Mutational analysis of a minibinder against Immunity protein 22

A tyrosine set in a strongly acidic loop was the most distinctive residue of the site addressed on Immunity protein 22 from Flavobacteriaceae (the sequence used may be a single domain). The starting design was an 89-residue helical minibinder. All structures and binding outcomes were computed, not measured.

Target sequence: MTTKKIICVWIGTYNSEKEFYQEYLKFDYENEDEPTSQFGKDVELEYYDEDYIESWWFKKLEINNIIQNQDVLPDSQYFFEELISELKKRDLNALNFITFLFGEIGTYETNEMLFEYSGMRSTEKPVEFIFKKEYELL

Starting binder sequence: SPPKEFVRRVKRELLDELMALSEKNGGKVNEAIFDQAMDKIPVFRDPALREALKKTLLKLDPDGKGVELYKVEQMIKPYLRRFADEQNR

This is the structural model for those sequences.
Amino acid sequence: MTTKKIICVWIGTYNSEKEFYQEYLKFDYENEDEPTSQFGKDVELEYYDEDYIESWWFKKLEINNIIQNQDVLPDSQYFFEELISELKKRDLNALNFITFLFGEIGTYETNEMLFEYSGMRSTEKPVEFIFKKEYELL
Amino acid sequence: SPPKEFVRRVKRELLDELMALSEKNGGKVNEAIFDQAMDKIPVFRDPALREALKKTLLKLDPDGKGVELYKVEQMIKPYLRRFADEQNR
């Protein structure tokens, strides 16, 4: 069985770095019906594995800051050039976070719902879905 | 495949140690505190994992005053996942 991997990427605005990490991304495990974070609610994911999300908050989202952090982003060689090309199409001046969510199916399975994900149905959220790519490790 | 529980457990163990050790540093994690916490947890005997985490911590702490725990938590996740994936091959 070949392992299939996927990445999904969102960008958005959140005014406080501390509250972004401690409140916006925080799961509510006391709510058994909808334990997902507010980020999860905004992007319409009922759940995701918190260990497979990478979220970067900056005072201002700039492509150079994203490039400078490429080396800590898992599997980046399989998708990074295409992601940067997608980001260059956008005005990032009012934005200050980028979030990466990884999934896979195969020997190890996590976040497999991402393979069917096509973005949010609602357009009234502080977050935009910008990129999705399936890949396999060579 | 390392189970999701492995990554979650190791992350929790490290963060609990960091929380306790960082109390005397205003809740902030410096290199010495990070080393002390890692010394207590066997998975961090792997020198490549340990070195990668320390380099990343130092990038987050240019003034040497320490890094808030919520940032350390975000920092360690991709390295633990990468380590678990490599052990699964």

That tyrosine, target Y52, lay among D49, E50 and D51. The binder's N-terminus and first helix faced this loop and target Y108 and T110, while its fourth helix ran from target Y21 to P74 and F102. Each variant was compared with the parent, meaning the best design up to that point.

For the Q74R/K77R/R81N variant, predicted affinity fell, and the parent was kept. Binder Q74 had rested on target Y21, K77 had hydrogen-bonded to the backbone of target E50 and I53, and R81 had lain against target Y52, P74 and F102. The variant could not be placed reliably, so the responsible mutation was unclear.

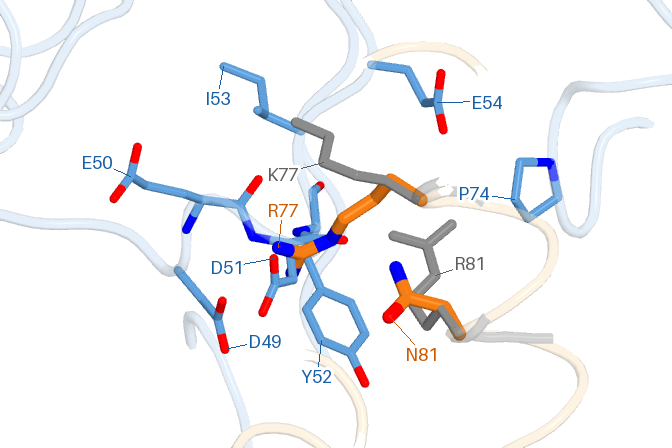
K77R and R81N overlaid on the parent's pose near target E50, Y52, I53 and P74, with old side chains gray, new ones orange and target residues blue. Each close-up shows one of several predicted models, with close polar atoms joined by dashes; a bond that most other predictions lack is treated as absent in the text.

Engineered into the parent, S1T/E68A/R81L loosened predicted binding and was discarded. Binder S1 had touched target Y108, and E68 had only grazed target K18. Again no trustworthy pose emerged. Leucine is hydrophobic but lacks arginine's reach and charge, which may have mattered at position 81, although neither replacement there was tested alone.

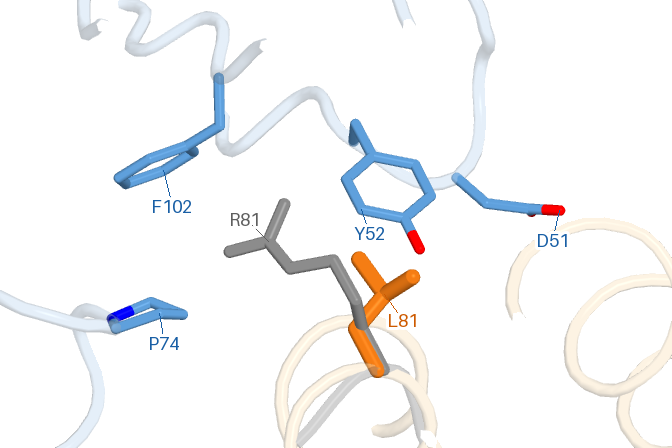
R81L overlaid on the parent's pose near target Y52, P74 and F102.

Predicted affinity after K4Q/T56A improved, and this variant became the parent. Binder K4 had contacted only target T110. Q4 still lay against T110, hydrogen-bonded to target D49 and packed on target Y52, while binder K77 gained contact with target D51. Position 56, in the third helix, made no lasting contact, so the wider engagement at position 4 was the likelier cause.

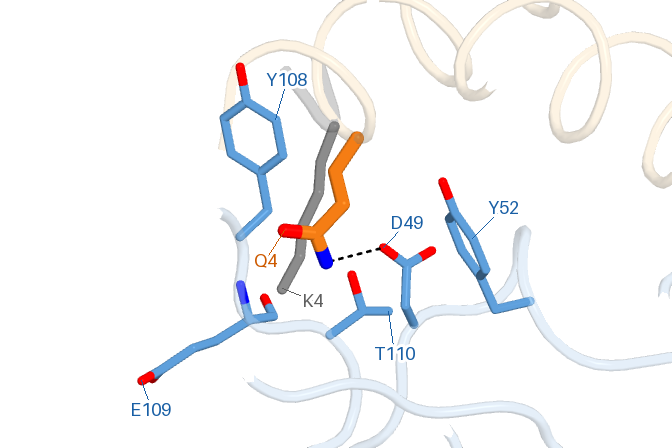
K4Q beside target D49, Y52 and T110.

With Y70S/K71I/D85W in place, the binder was predicted to bind much worse, and the parent stood. Binder Y70 had covered target K18, Y21 and Q22, and K71 had formed a salt bridge with target E17. No dependable pose remained. Losing both contacts plausibly outweighed any benefit from removing binder D85, which sat near the like-charged target E104.

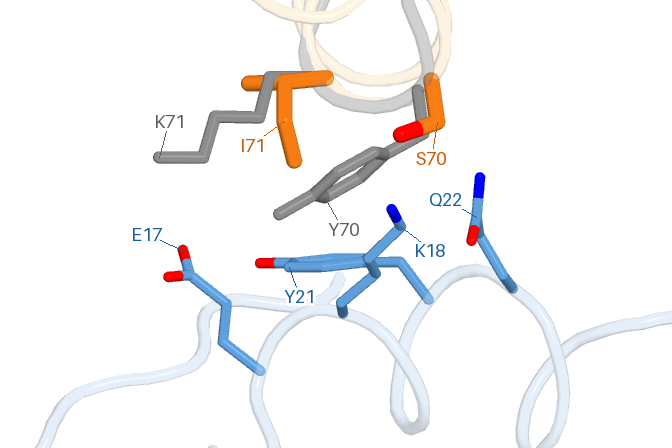
Y70S and K71I overlaid on the parent's pose near target E17, K18, Y21 and Q22.

On introduction of Q74S/P78E/R89A, expected affinity decreased sharply, and the variant was dropped. Its binding mode was uncertain. Serine probably could not reach target Y21, and glutamate put a negative charge where binder P78 had fitted against target E54 and P74. Removing the terminal R89 from the vicinity of the like-charged target K5 did not compensate.

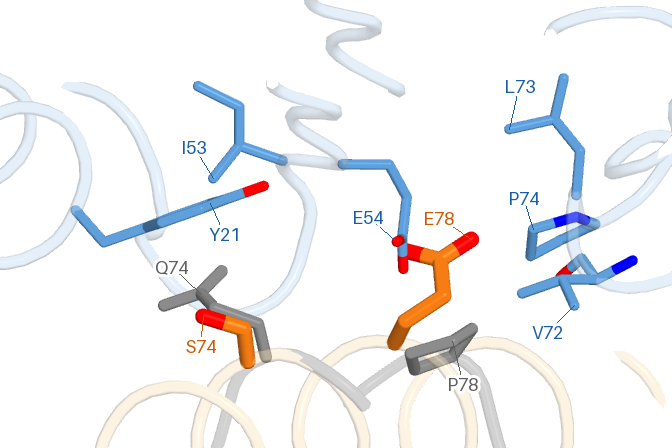
Q74S and P78E overlaid on the parent's pose near target Y21, E54 and P74.

The modelled affinity of the P3A/Q4A/V7T variant came out behind that of the parent, which was retained. Binder A3 no longer held target Y108, A4 kept target Y52 but lost D49 and T110, and T7 gave up valine's contact with target D51. The first helix appeared to have lost much of its hold.

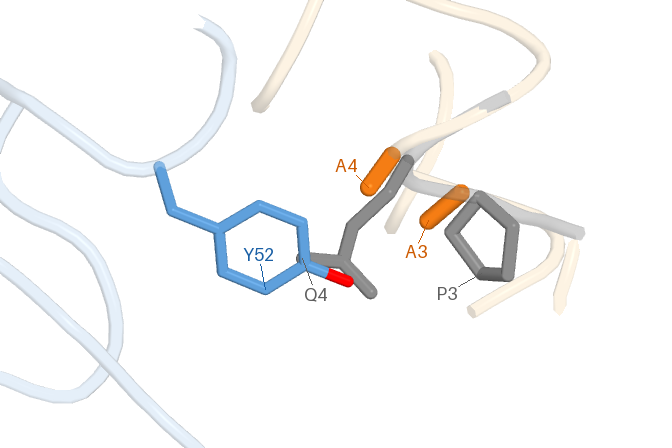
Q4A and P3A near target Y52, with the parent overlaid on the variant's pose.

For the R8K/M38L/Q74E variant, predicted affinity rose, and all three mutations were carried forward. In the first helix, binder R8 had paired with target D49, whereas K8 bridged both D49 and D51. Binder E74 preserved the packing on target Y21, and position 38, in the second helix, stayed off the interface. The added salt bridge may have helped, but its effect was not isolated.

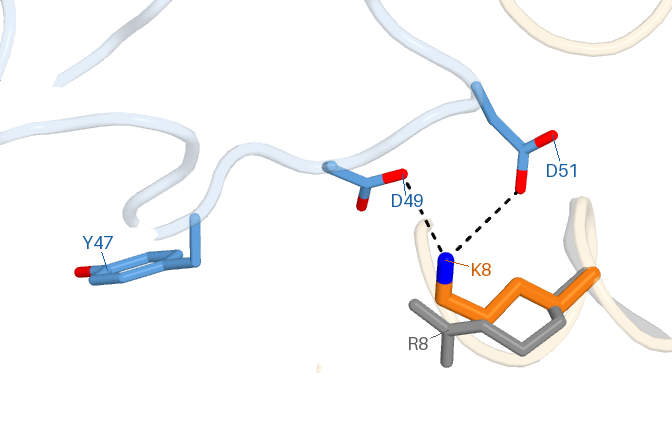
R8K beside target Y47, D49 and D51.

Introduced into this parent, Q4R/R45K/P47E weakened modelled binding and was not adopted. Binder R4 formed a salt bridge with target D49 and stayed on Y52, but lost glutamine's contacts with target T110. Binder R81 gained a salt bridge to target E54, while P78 left target P74. Positions 45 and 47 made no persistent contacts, and the decline could not be assigned to one mutation.

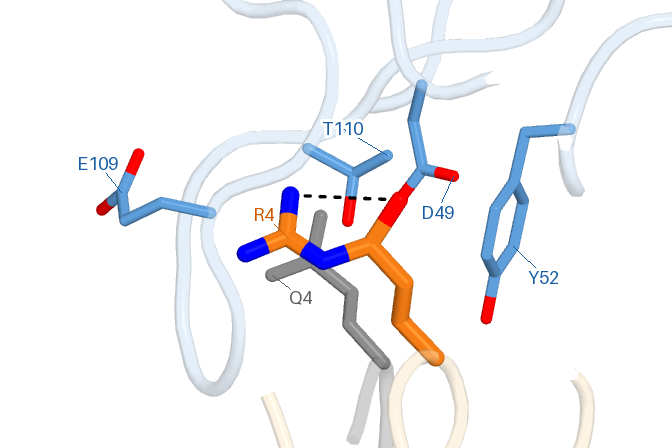
Q4R beside target D49, Y52, E109 and T110.

Computed affinity after K11E/K71Q/E74D was greatly reduced, leaving the parent in place. No convincing pose was obtained. Binder K11 and K71 had paired with target D51 and E17, respectively, so one attraction probably became a repulsion and the other disappeared. Aspartate also shortened the side chain facing target Y21.

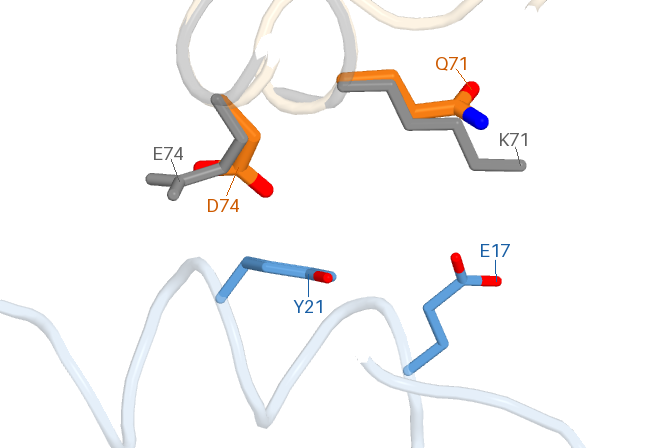
E74D and K71Q overlaid on the parent's pose near target E17 and Y21.

Carrying Q4M/Y70R/R81Q, the binder was expected to bind far less well, and this variant was also rejected. Its position on the target was unresolved. Methionine could not replicate the hydrogen bonds from binder Q4 to target D49 and T110. The other mutations removed the aromatic ring against target Y21 and the arginine against target Y52 and F102, so three contact regions were altered at once.

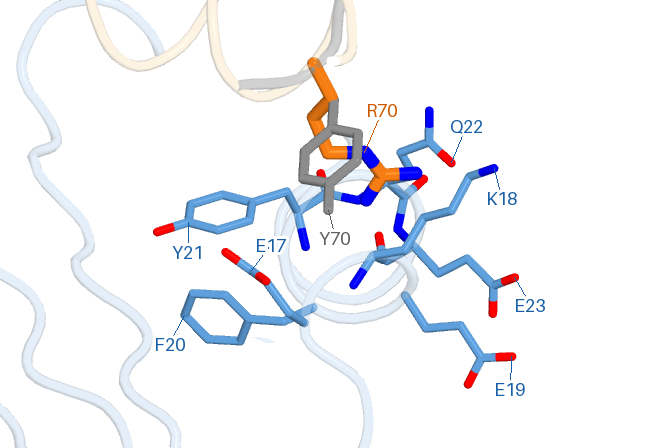
Y70R overlaid on the parent's pose near target K18, Y21 and Q22.

With V10T/E13A/R45K, predicted affinity increased, giving a new parent. None of these positions, two in the first helix and one in a loop, touched the target consistently. Binder R81 gained a salt bridge to target E54, but K8 lost both of its own, suggesting that those were dispensable. The contacts did not clearly explain the gain.

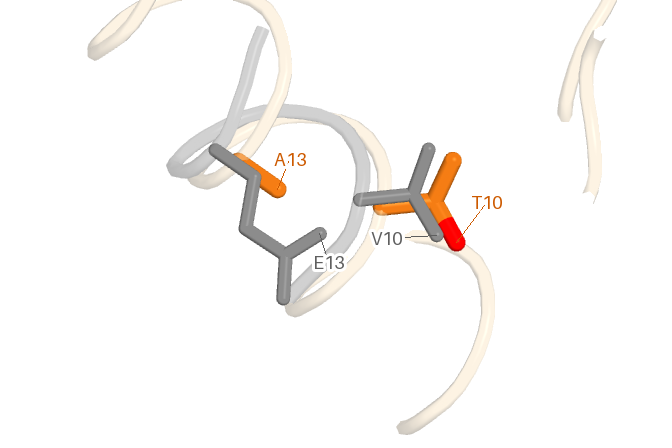
V10T and E13A, with no target residue close enough to be drawn.

The predicted affinity of the P3F/K59R variant trailed that of the parent, which was kept. Binder F3 packed on target Y108 as proline had, R59 in the third helix reached target D71, and K8 recovered its salt bridges. However, binder Q4 traded its hydrogen bond to target D49 for one to the E109 backbone, and K77 lost its packing on target D51. More salt bridges thus did not ensure a better prediction.

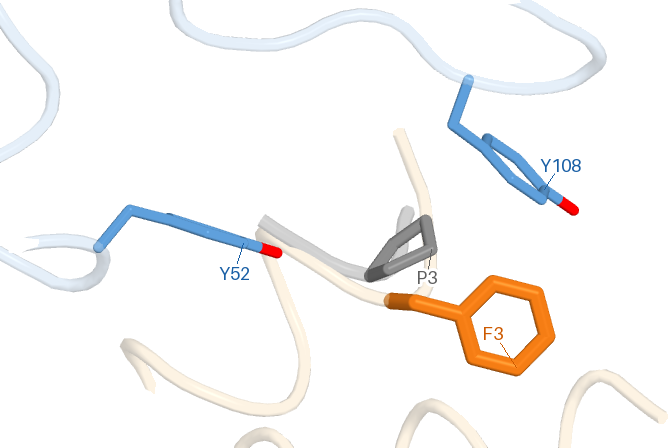
P3F beside target Y52 and Y108.

For the Q4R/V43A/P47E variant, modelled affinity stayed about level, and the parent was unchanged. Binder R4 paired with target D49, retained Y52 and T110, and added a hydrogen bond to the target E109 backbone. Positions 43 and 47 lay outside the interface, and the contacts did not show why the extra bond brought no net gain.

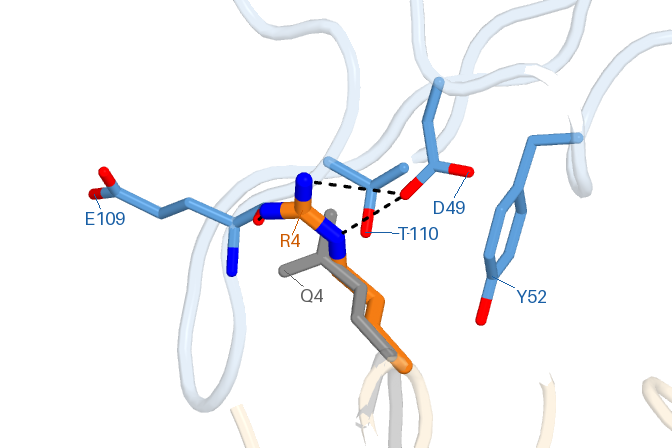
Q4R beside target D49, Y52, E109 and T110.

Built into the parent, P2V/P3A/Q4A greatly loosened predicted binding and was set aside. Binder V2 lost proline's contact with target Y108, although A3 kept its own. A4 lost target D49 and T110 and only brushed Y52. Removing two rigid prolines may also have unsettled the start of the helix.

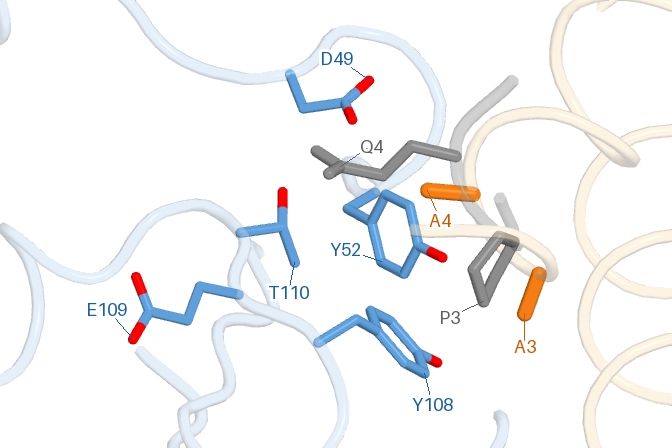
Q4A and P3A beside target D49, Y52, Y108 and T110.

Expected affinity after S1G/Q4A was reduced, and the parent was retained. Binder G1 merely skimmed target Y108, and A4 made only marginal contact with target D49, Y52 and T110. The binder K77 packing on target D51 and the R81 bridge to target E54 also disappeared. As in the other Q4A variants, alanine seemed too short for this position.

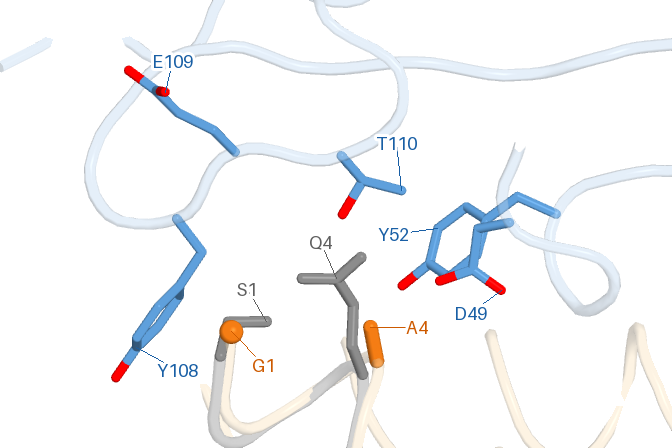
Q4A and S1G beside target D49, Y52, Y108 and T110.

With Q4R/L18A/D61N in place, the binder was predicted to bind better, and the variant became the parent. Binder R4 replaced glutamine's hydrogen bond to target D49 with a salt bridge, kept Y52 and T110, and bonded to the target E109 backbone. Position 18, in the first helix, and position 61, in a loop, made no regular contact. Q4R had now accompanied a loss, a tie and a gain, so its companions probably mattered. Both less successful variants had contained P47E.

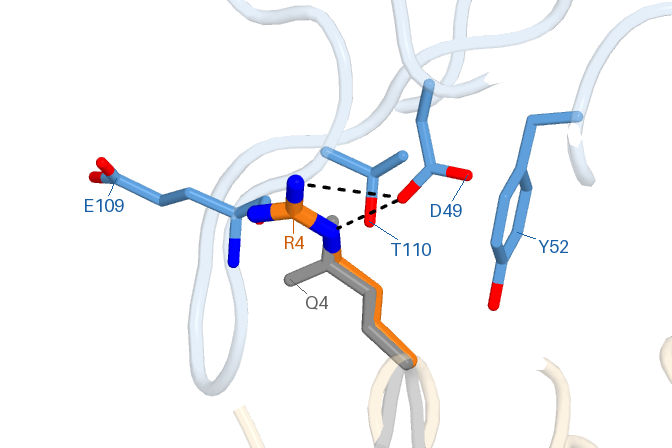
Q4R beside target D49, Y52, E109 and T110.

This last variant was the best overall, with a confidently modelled interface and far better predicted binding than the start. It carried K4R, R8K, V10T, E13A, L18A, M38L, R45K, T56A, D61N and Q74E.

Final binder sequence: SPPREFVKRTKRALLDEAMALSEKNGGKVNEAIFDQALDKIPVFKDPALREALKKALLKLNPDGKGVELYKVEEMIKPYLRRFADEQNR

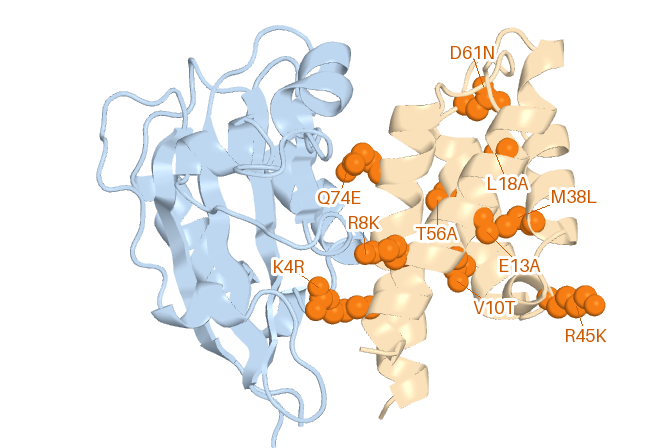
The final complex, with the target pale blue, the binder pale orange and side chains that differ from the start shown as orange spheres.

Because mutations were always combined, the preferences at single positions remained inferences. At the binder's N-terminal end, the predictions favored a long polar side chain at position 4, arginine or glutamine, spanning target D49, Y52 and T110. They also favored binder S1, P2 and P3 against target Y108, and V7 and the cationic K11 against target D51. In the fourth helix, they favored an aromatic Y70 and a glutamate or glutamine at position 74 on target Y21, lysine at 71 for target E17, and lysine at 77 for the target E50 and I53 backbone. They further favored a compact P78 against target E54 and P74, and arginine at 81 to cover target Y52 and F102 while pairing with E54. The changes to avoid were truncating positions 4 or 74, replacing Y70 or R81, and placing acidic side chains against target D51 or E54.